Mutating a minibinder against ferredoxin

Target, ferredoxin: MPTVTFSHTGATLEVEPGGSFLTACEDSDAPADFGCQSGACGVCTLVVEQGAGNLIPGTEEELEVASQFSSEATARLGCQVVVNGDITVRPA

Starting binder: SLKKLSKKERERRRIRRILRAMVIMAKVDGGAEDKKVREVIKKIEKTEDLKKKVKLAEELFELMLELAKKKGQKIKAPNYEEMLAELRKLLNQ

Here is the predicted structure of the unmutated complex.
Amino acid sequence: MPTVTFSHTGATLEVEPGGSFLTACEDSDAPADFGCQSGACGVCTLVVEQGAGNLIPGTEEELEVASQFSSEATARLGCQVVVNGDITVRPA
Amino acid sequence: SLKKLSKKERERRRIRRILRAMVIMAKVDGGAEDKKVREVIKKIEKTEDLKKKVKLAEELFELMLELAKKKGQKIKAPNYEEMLAELRKLLNQ
Repeated sequence: MPTVTFSHTGATLEVEPGGSFLTACEDSDAPADFGCQSGACGVCTLVVEQGAGNLIPGTEEELEVASQFSSEATARLGCQVVVNGDITVRPA
Repeated sequence: SLKKLSKKERERRRIRRILRAMVIMAKVDGGAEDKKVREVIKKIEKTEDLKKKVKLAEELFELMLELAKKKGQKIKAPNYEEMLAELRKLLNQ
């Protein structure tokens, strides 16, 4: 099963392949921020430090919203992330 | 390594996440430069009473609307309104 590692806390979370990062975080005590959960507000922006290729690619719209919160090339909206393999993330 | 949460625990965390989200949005929308906004954010962070936090979050939104008018900035008011509506719903459960 894919493992999400939060580098800022060392916490880990297992996500089914193709699983929603948001749903997995809601079912547990994950150290992540969420707001609108629809991709509009950008509060959930993450930097993907490892494993960005294990995610379904973000739409142009998602990446533009994320860019308002981080200049990192691997910035993603956590509420829109679908996990297909191991990743390491931190809040923007 | 994370604990699974009960339904009540998820609801309380959702409330805390929404409150934190509103503070983050207010700071990104330029609220950190405004004294009244900074003071309301501090009150939200200090109080433990969730009903009082929600009332302060409503005040935060009103202050951000006023600030947007003064500076000619647009804020995404529907995002704040939706979050407040969800807070009220969760608090009544």

The structures and binding effects described here came from computational prediction, so they are plausible estimates and not measurements.

The first candidate changed L to A at position 5 and was expected to be a weaker binder than the starting design. In the binder's N-terminal loop, L5 had packed against target S28 and D29 and made a backbone hydrogen bond to target D27. Alanine only grazed D27. Nearby, binder K3 lost its backbone hydrogen bond to target D29, and binder L2 and R10 came away from target P31 and E26, respectively. The leucine side chain probably held the loop where its backbone could pair with the target's.

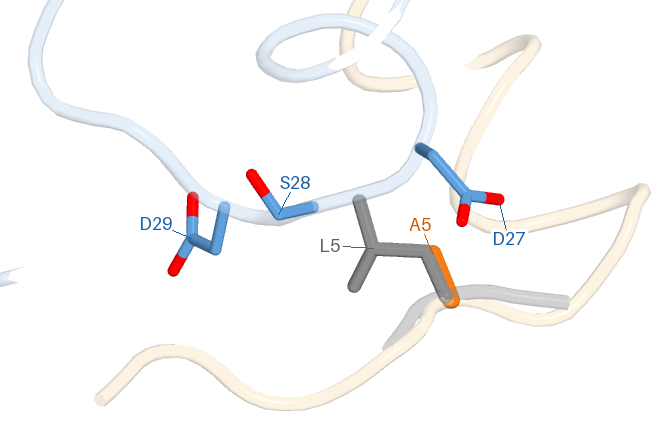
L to A at binder position 5 beside target D27, S28 and D29, with the old side chain in gray, the new one in orange and target residues in blue. Here and below, any dashes link polar atoms that lie close in one sampled model; a bond that most other predictions lack is treated as absent in the text.

Changing L to I at position 2 gave a candidate expected to be a far weaker binder than the starting design, which remained the current lead. L2, in the same loop, had nestled between the target's strand residues A11, T12 and L13 and its loop residues D29, A30 and P31. With isoleucine, the complex could not be modelled with confidence. Isoleucine is similarly hydrophobic but branches closer to the backbone, so shape may have mattered, though there were no reliable new contacts to judge by.

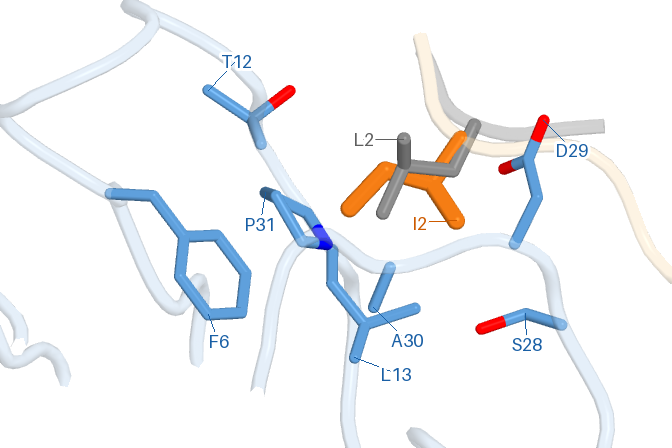
L to I at binder position 2, with target residues including T12, L13, D29, A30 and P31.

With R to A at position 10, the candidate was expected to bind about as well as the current lead, and it was not carried forward. R10, in the binder's first helix, had rested against target E26, whereas alanine just brushed E26 and D27. Binder R13 gained a hydrogen bond to the backbone of target A30 and binder R14 gained one to target Q37, while binder S1 lost its bond to target T12. Either R10 contributed little or its neighbors made up the difference.

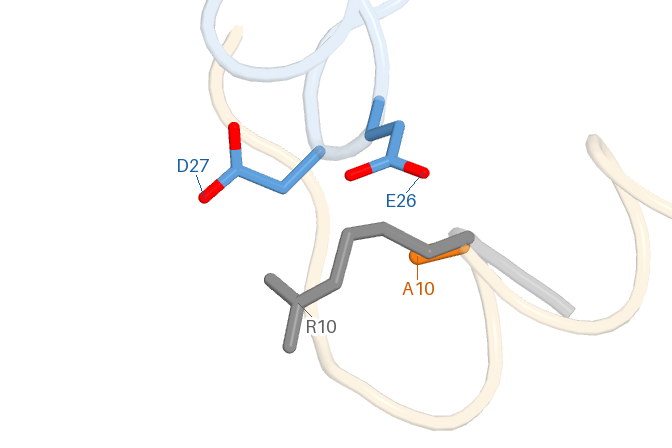
R to A at binder position 10, near target E26 and D27.

A weaker binder was expected from R to E at position 17. This arginine in the first helix had hydrogen-bonded to the backbone of target A30 and A32 and packed against target F34. Glutamate kept only the packing, as a carboxylate cannot donate hydrogen bonds to backbone carbonyls. The binder also lost the salt bridge from R13 to target D29 and some N-terminal contacts. New contacts from binder K3 to target D29 and binder M25 to target C41 apparently did not compensate.

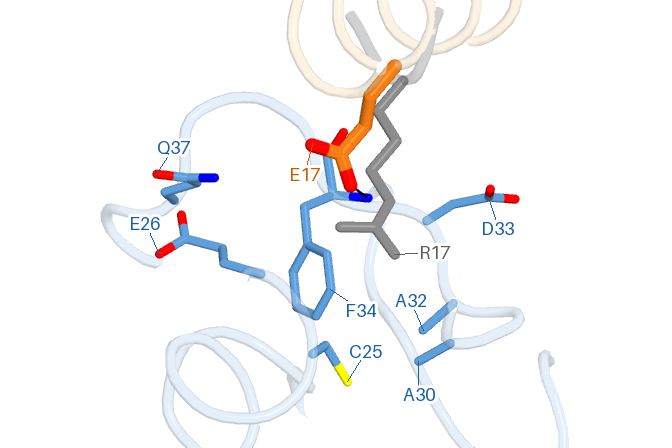
R to E at binder position 17, with target residues including A30, A32, D33 and F34.

The candidate carrying R to N at position 20 was expected to be a weaker binder than the current lead. One turn further along the helix, R20 had lain against target D33 and formed a salt bridge with it. Asparagine still reached D33 with a hydrogen bond, but offered neither the charge pairing nor the packing. A short, neutral side chain seemed to be an incomplete substitute opposite this aspartate.

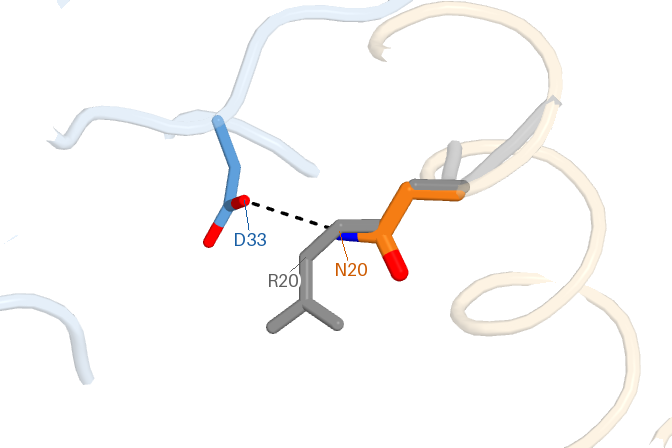
R to N at binder position 20, opposite target D33.

For N to Q at position 79, the prediction was a stronger binder. N79, in the binder's fourth helix, had scarcely reached target A40 and C41. Glutamine has the same amide on a side chain one methylene longer, and it packed against both. Binder M83 lost its packing on target C36 and C41, so the closer fit at position 79 presumably outweighed that cost. This candidate became the current lead.

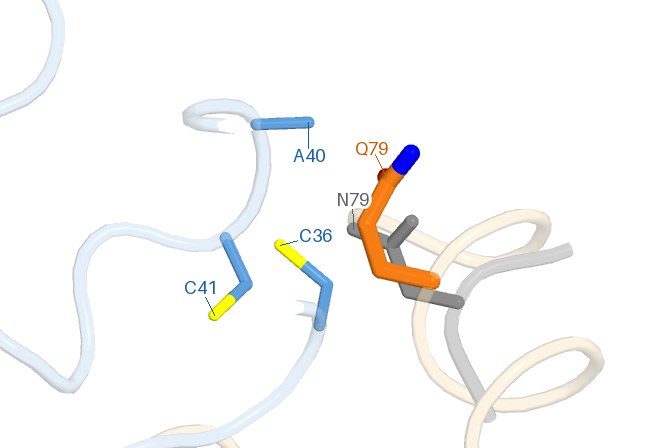
N to Q at binder position 79, with target C36, A40 and C41.

On that background, V to H at position 28 was expected to make a stronger binder. The valine, in the binder's first helix, had packed against F69 in a target helix. Histidine retained that contact, extended the packing to target Q68 and hydrogen-bonded to the Q68 backbone. A ring with polar nitrogens plausibly suited a spot where an aromatic side chain lay beside an available backbone group. Although binder S1 lost a hydrogen bond to target T12, the candidate became the current lead, now carrying Q79 and H28.

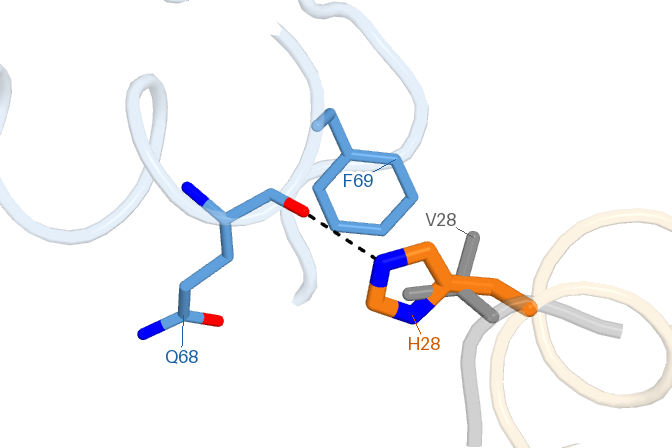
V to H at binder position 28, beside target Q68 and F69.

The mutation I to G at position 18 produced a candidate expected to be a much weaker binder. I18 had made only glancing contact with target F34, and glycine made no lasting contact, which by itself hardly explained the size of the effect. However, binder R14, a turn away, lost both its hydrogen bond to the backbone of target G35 and its packing on target Q37. Glycine tends to destabilize helices, so the mutation may have loosened the stretch of the first helix that presented R14.

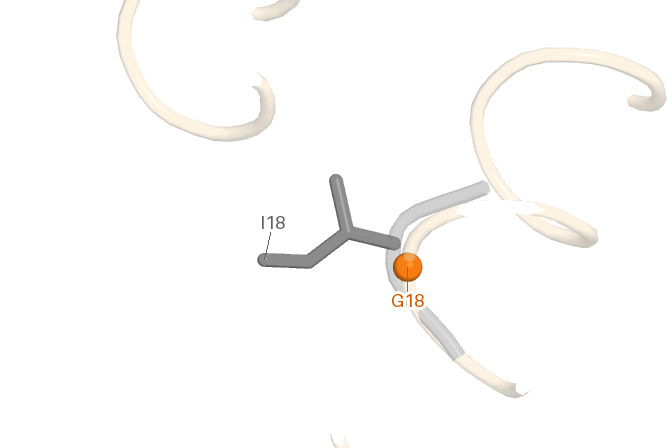
I to G at binder position 18, with no target residue close enough to be drawn.

When the mutation was R to Q at position 14, a far weaker binder was expected. The arginine had reached from the first helix to the backbone of target G35 and lain along target Q37. The glutamine variant gave no trustworthy arrangement of the complex, so its contacts could not be read. Glutamine can donate hydrogen bonds, but it is shorter and uncharged, and arginine's reach or its attraction to this acidic target may have been what was missing.

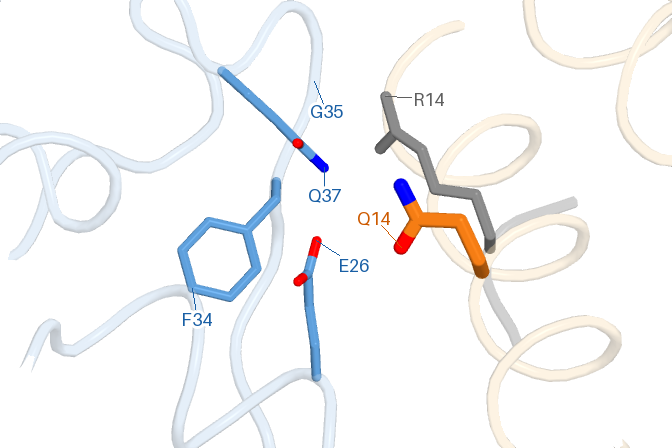
R to Q at binder position 14, with target E26, F34, G35 and Q37.

Substituting K to E at position 76 was expected to yield a weaker binder. In the current lead, this lysine extended from a binder loop to hydrogen-bond with the backbone of target A40 and C41 and with target Q68, while also packing on C41. Glutamate held no stable contact with the target. Binder M25 lost its packing on target C41, and binder Q79 its packing on target A40. Backbone carbonyls readily accept hydrogen bonds from an ammonium group, and would likely have repelled a carboxylate.

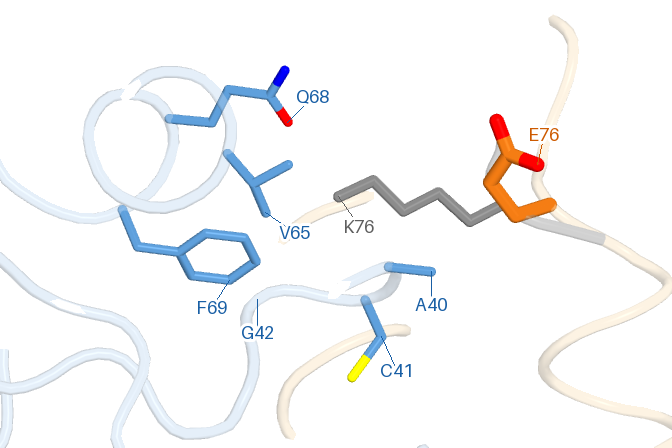
K to E at binder position 76, with target residues including A40, C41 and Q68.

A candidate with L to R at position 5 was expected to be a weaker binder than the current lead. Arginine formed a salt bridge with target D29, but gave up leucine's packing on target S28 and D29 and its backbone bond to target D27. Binder K3 again lost its backbone pairing with D29, and binder L2 slipped off target A11 and P31. Together with the alanine result, this suggested that seating the loop mattered more here than adding a complementary charge.

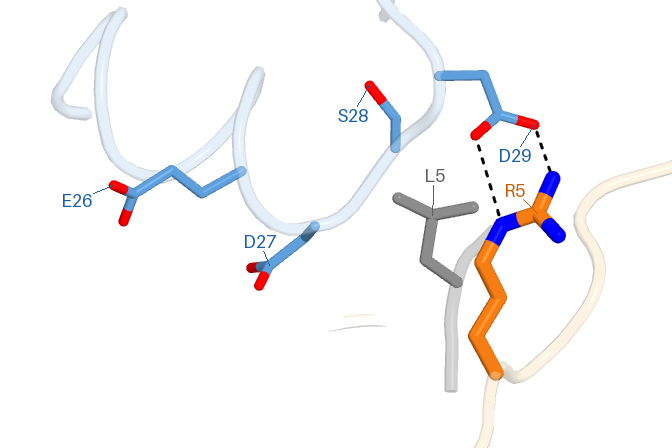
L to R at binder position 5, with target E26, D27, S28 and D29.

R to E at position 17 was then tried on the lead containing Q79 and H28, and the expectation was again a weaker binder. The hydrogen bonds to target A30 and A32 disappeared. This time glutamate packed on target D33 and F34 and hydrogen-bonded to the F34 backbone, but that put its negative charge close to D33. Binder R13 gained a bond to the A32 backbone while leaving target D29, and binder I24 came off D33. On both backgrounds, the likely problem was an acid replacing a hydrogen-bond donor against an acidic loop.

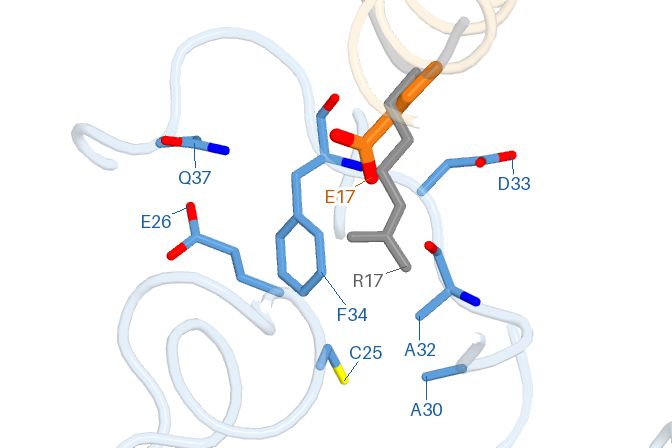
R to E at binder position 17 on the updated lead, with target residues including A30, A32, D33 and F34.

The candidate with K to R at position 76 was expected to be a weaker binder. Arginine preserved the contacts with target C41 and the hydrogen bond to target Q68, and added packing on target F69, but it missed the backbone of target A40. Binder M83 regained target C36 and C41, while binder M25 lost C41 and binder R13 lost target D29. With gains and losses so mixed, the cause was uncertain. Positive charge alone was evidently not enough, and lysine's compact tip may have fitted the A40 and C41 backbone better.

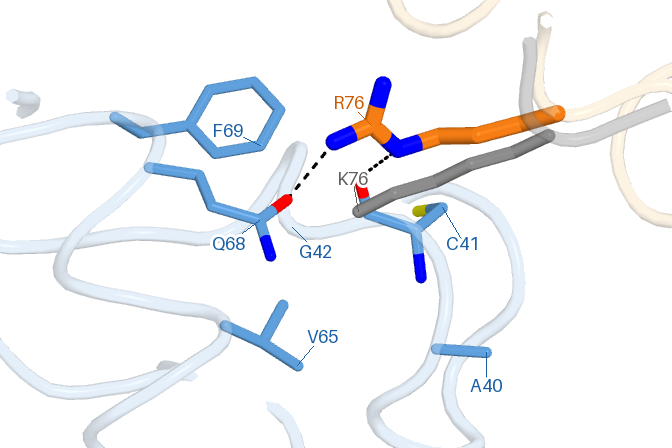
K to R at binder position 76, with target residues including A40, C41, Q68 and F69.

From L to Q at position 2 came a candidate expected to be a much weaker binder. Of leucine's partners, glutamine kept only target L13, and it hydrogen-bonded to the backbone of target E14 instead of settling between the strand and the loop. Binder K3 lost its backbone bond to target D29, and binder L5 its packing there. The polar amide was probably a poor match for the largely hydrophobic niche, and the neighboring loop contacts seemed to depend on that niche being filled.

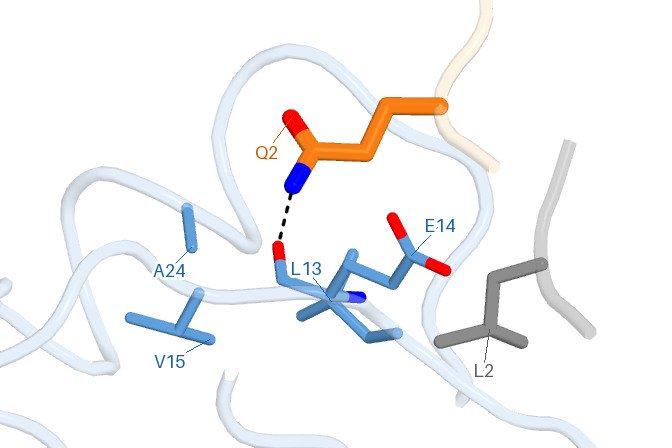
L to Q at binder position 2, with the old binder laid onto the new pose and target L13, E14, V15 and A24 shown.

A far weaker binder was the expected result of M to Y at position 25. From the first helix, methionine had packed on target C41 and V43, and tyrosine did the same. The difference appeared at binder K76, which lost its hydrogen bonds to the backbone of target A40 and C41 along with its packing on C41. The bulky, rigid ring probably crowded the lysine out of a space that flexible methionine could share.

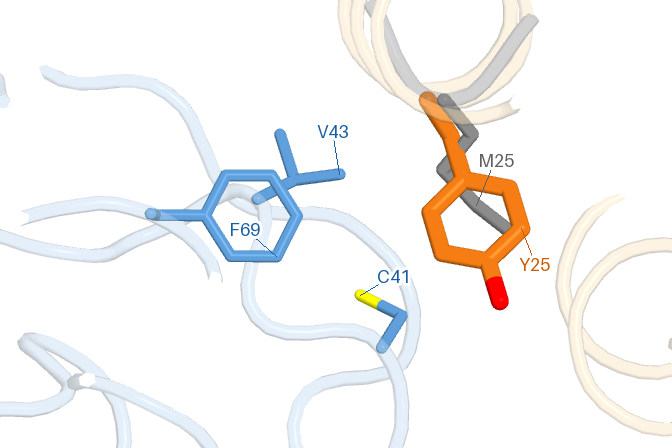
M to Y at binder position 25, with target C41, V43 and F69.

Introducing L to K at position 2 was expected to make the candidate a far weaker binder. Lysine found no persistent contact in place of leucine's broad packing. Binder K3 and L5 lost their backbone bonds to target D29 and D27, respectively, and L5 also left target S28. Burying a charge in that niche would have been costly, even on an acidic protein. Since isoleucine and glutamine had also fared poorly, the site appeared to need both leucine's hydrophobicity and its shape.

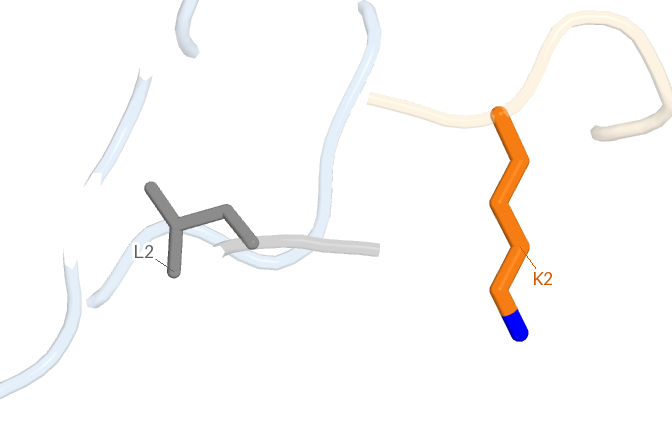
L to K at binder position 2, with the old binder laid onto the new pose and no target residue close enough to be drawn.

With R to M at position 13, the candidate was expected to be a stronger binder, and it became the current lead. In the previous lead, this first-helix arginine had packed on target D29 and hydrogen-bonded to the backbone of target S28. Methionine kept only the packing, and binder R17 lost its packing on target F34, so the contacts did not explain the gain. Methionine favors helices and may have eased charge crowding among the binder's many arginines, but that was conjecture.

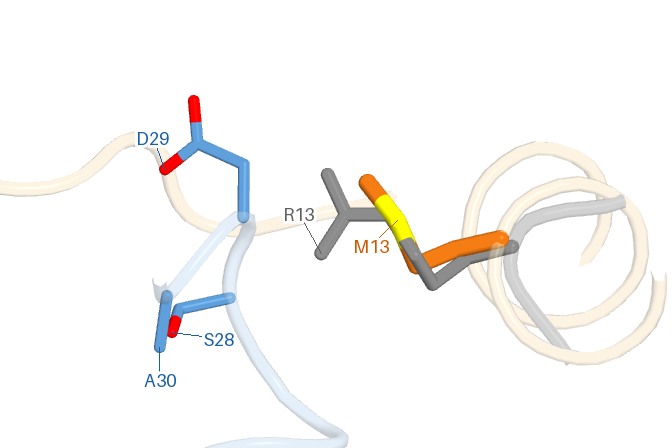
R to M at binder position 13, with target S28, D29 and A30.

That candidate was the best overall, combining N to Q at position 79, V to H at position 28 and R to M at position 13. It was expected to be a far stronger binder than the starting design, and its interface was predicted with confidence.

Final binder: SLKKLSKKERERMRIRRILRAMVIMAKHDGGAEDKKVREVIKKIEKTEDLKKKVKLAEELFELMLELAKKKGQKIKAPQYEEMLAELRKLLNQ

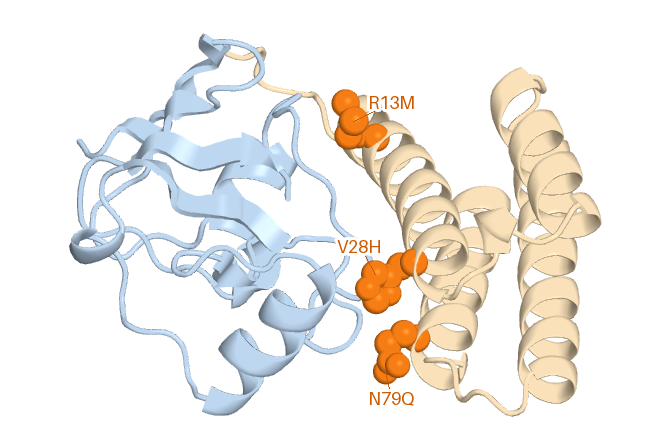
The whole final complex, with the target in pale blue, the binder in pale orange and the side chains that differ from the start as orange spheres.

Overall, the predictions favored leucine at binder position 2, in the niche formed by target A11 to L13, A30 and P31, and leucine at position 5 to seat the binder's loop against target D27 to D29. Along the first helix, they favored arginines at positions 14 and 17 to reach the target's loop backbone, and at position 20 to pair with target D33. Position 13 did better with methionine, and position 10 tolerated alanine. Around target A40 to V43, Q68 and F69, the preferred binder residues were a flexible methionine at 25, histidine at 28, lysine at 76 and glutamine at 79, with A21 and I24 also packing on target V43.

The predictions argued against acids at binder positions 17 and 76, shorter neutral side chains at 14 and 20, glycine at 18 and a bulky ring at 25. Even conservative swaps were disfavored at positions 2 and 76, and a new salt bridge at position 5 did not make up for lost packing and backbone pairing.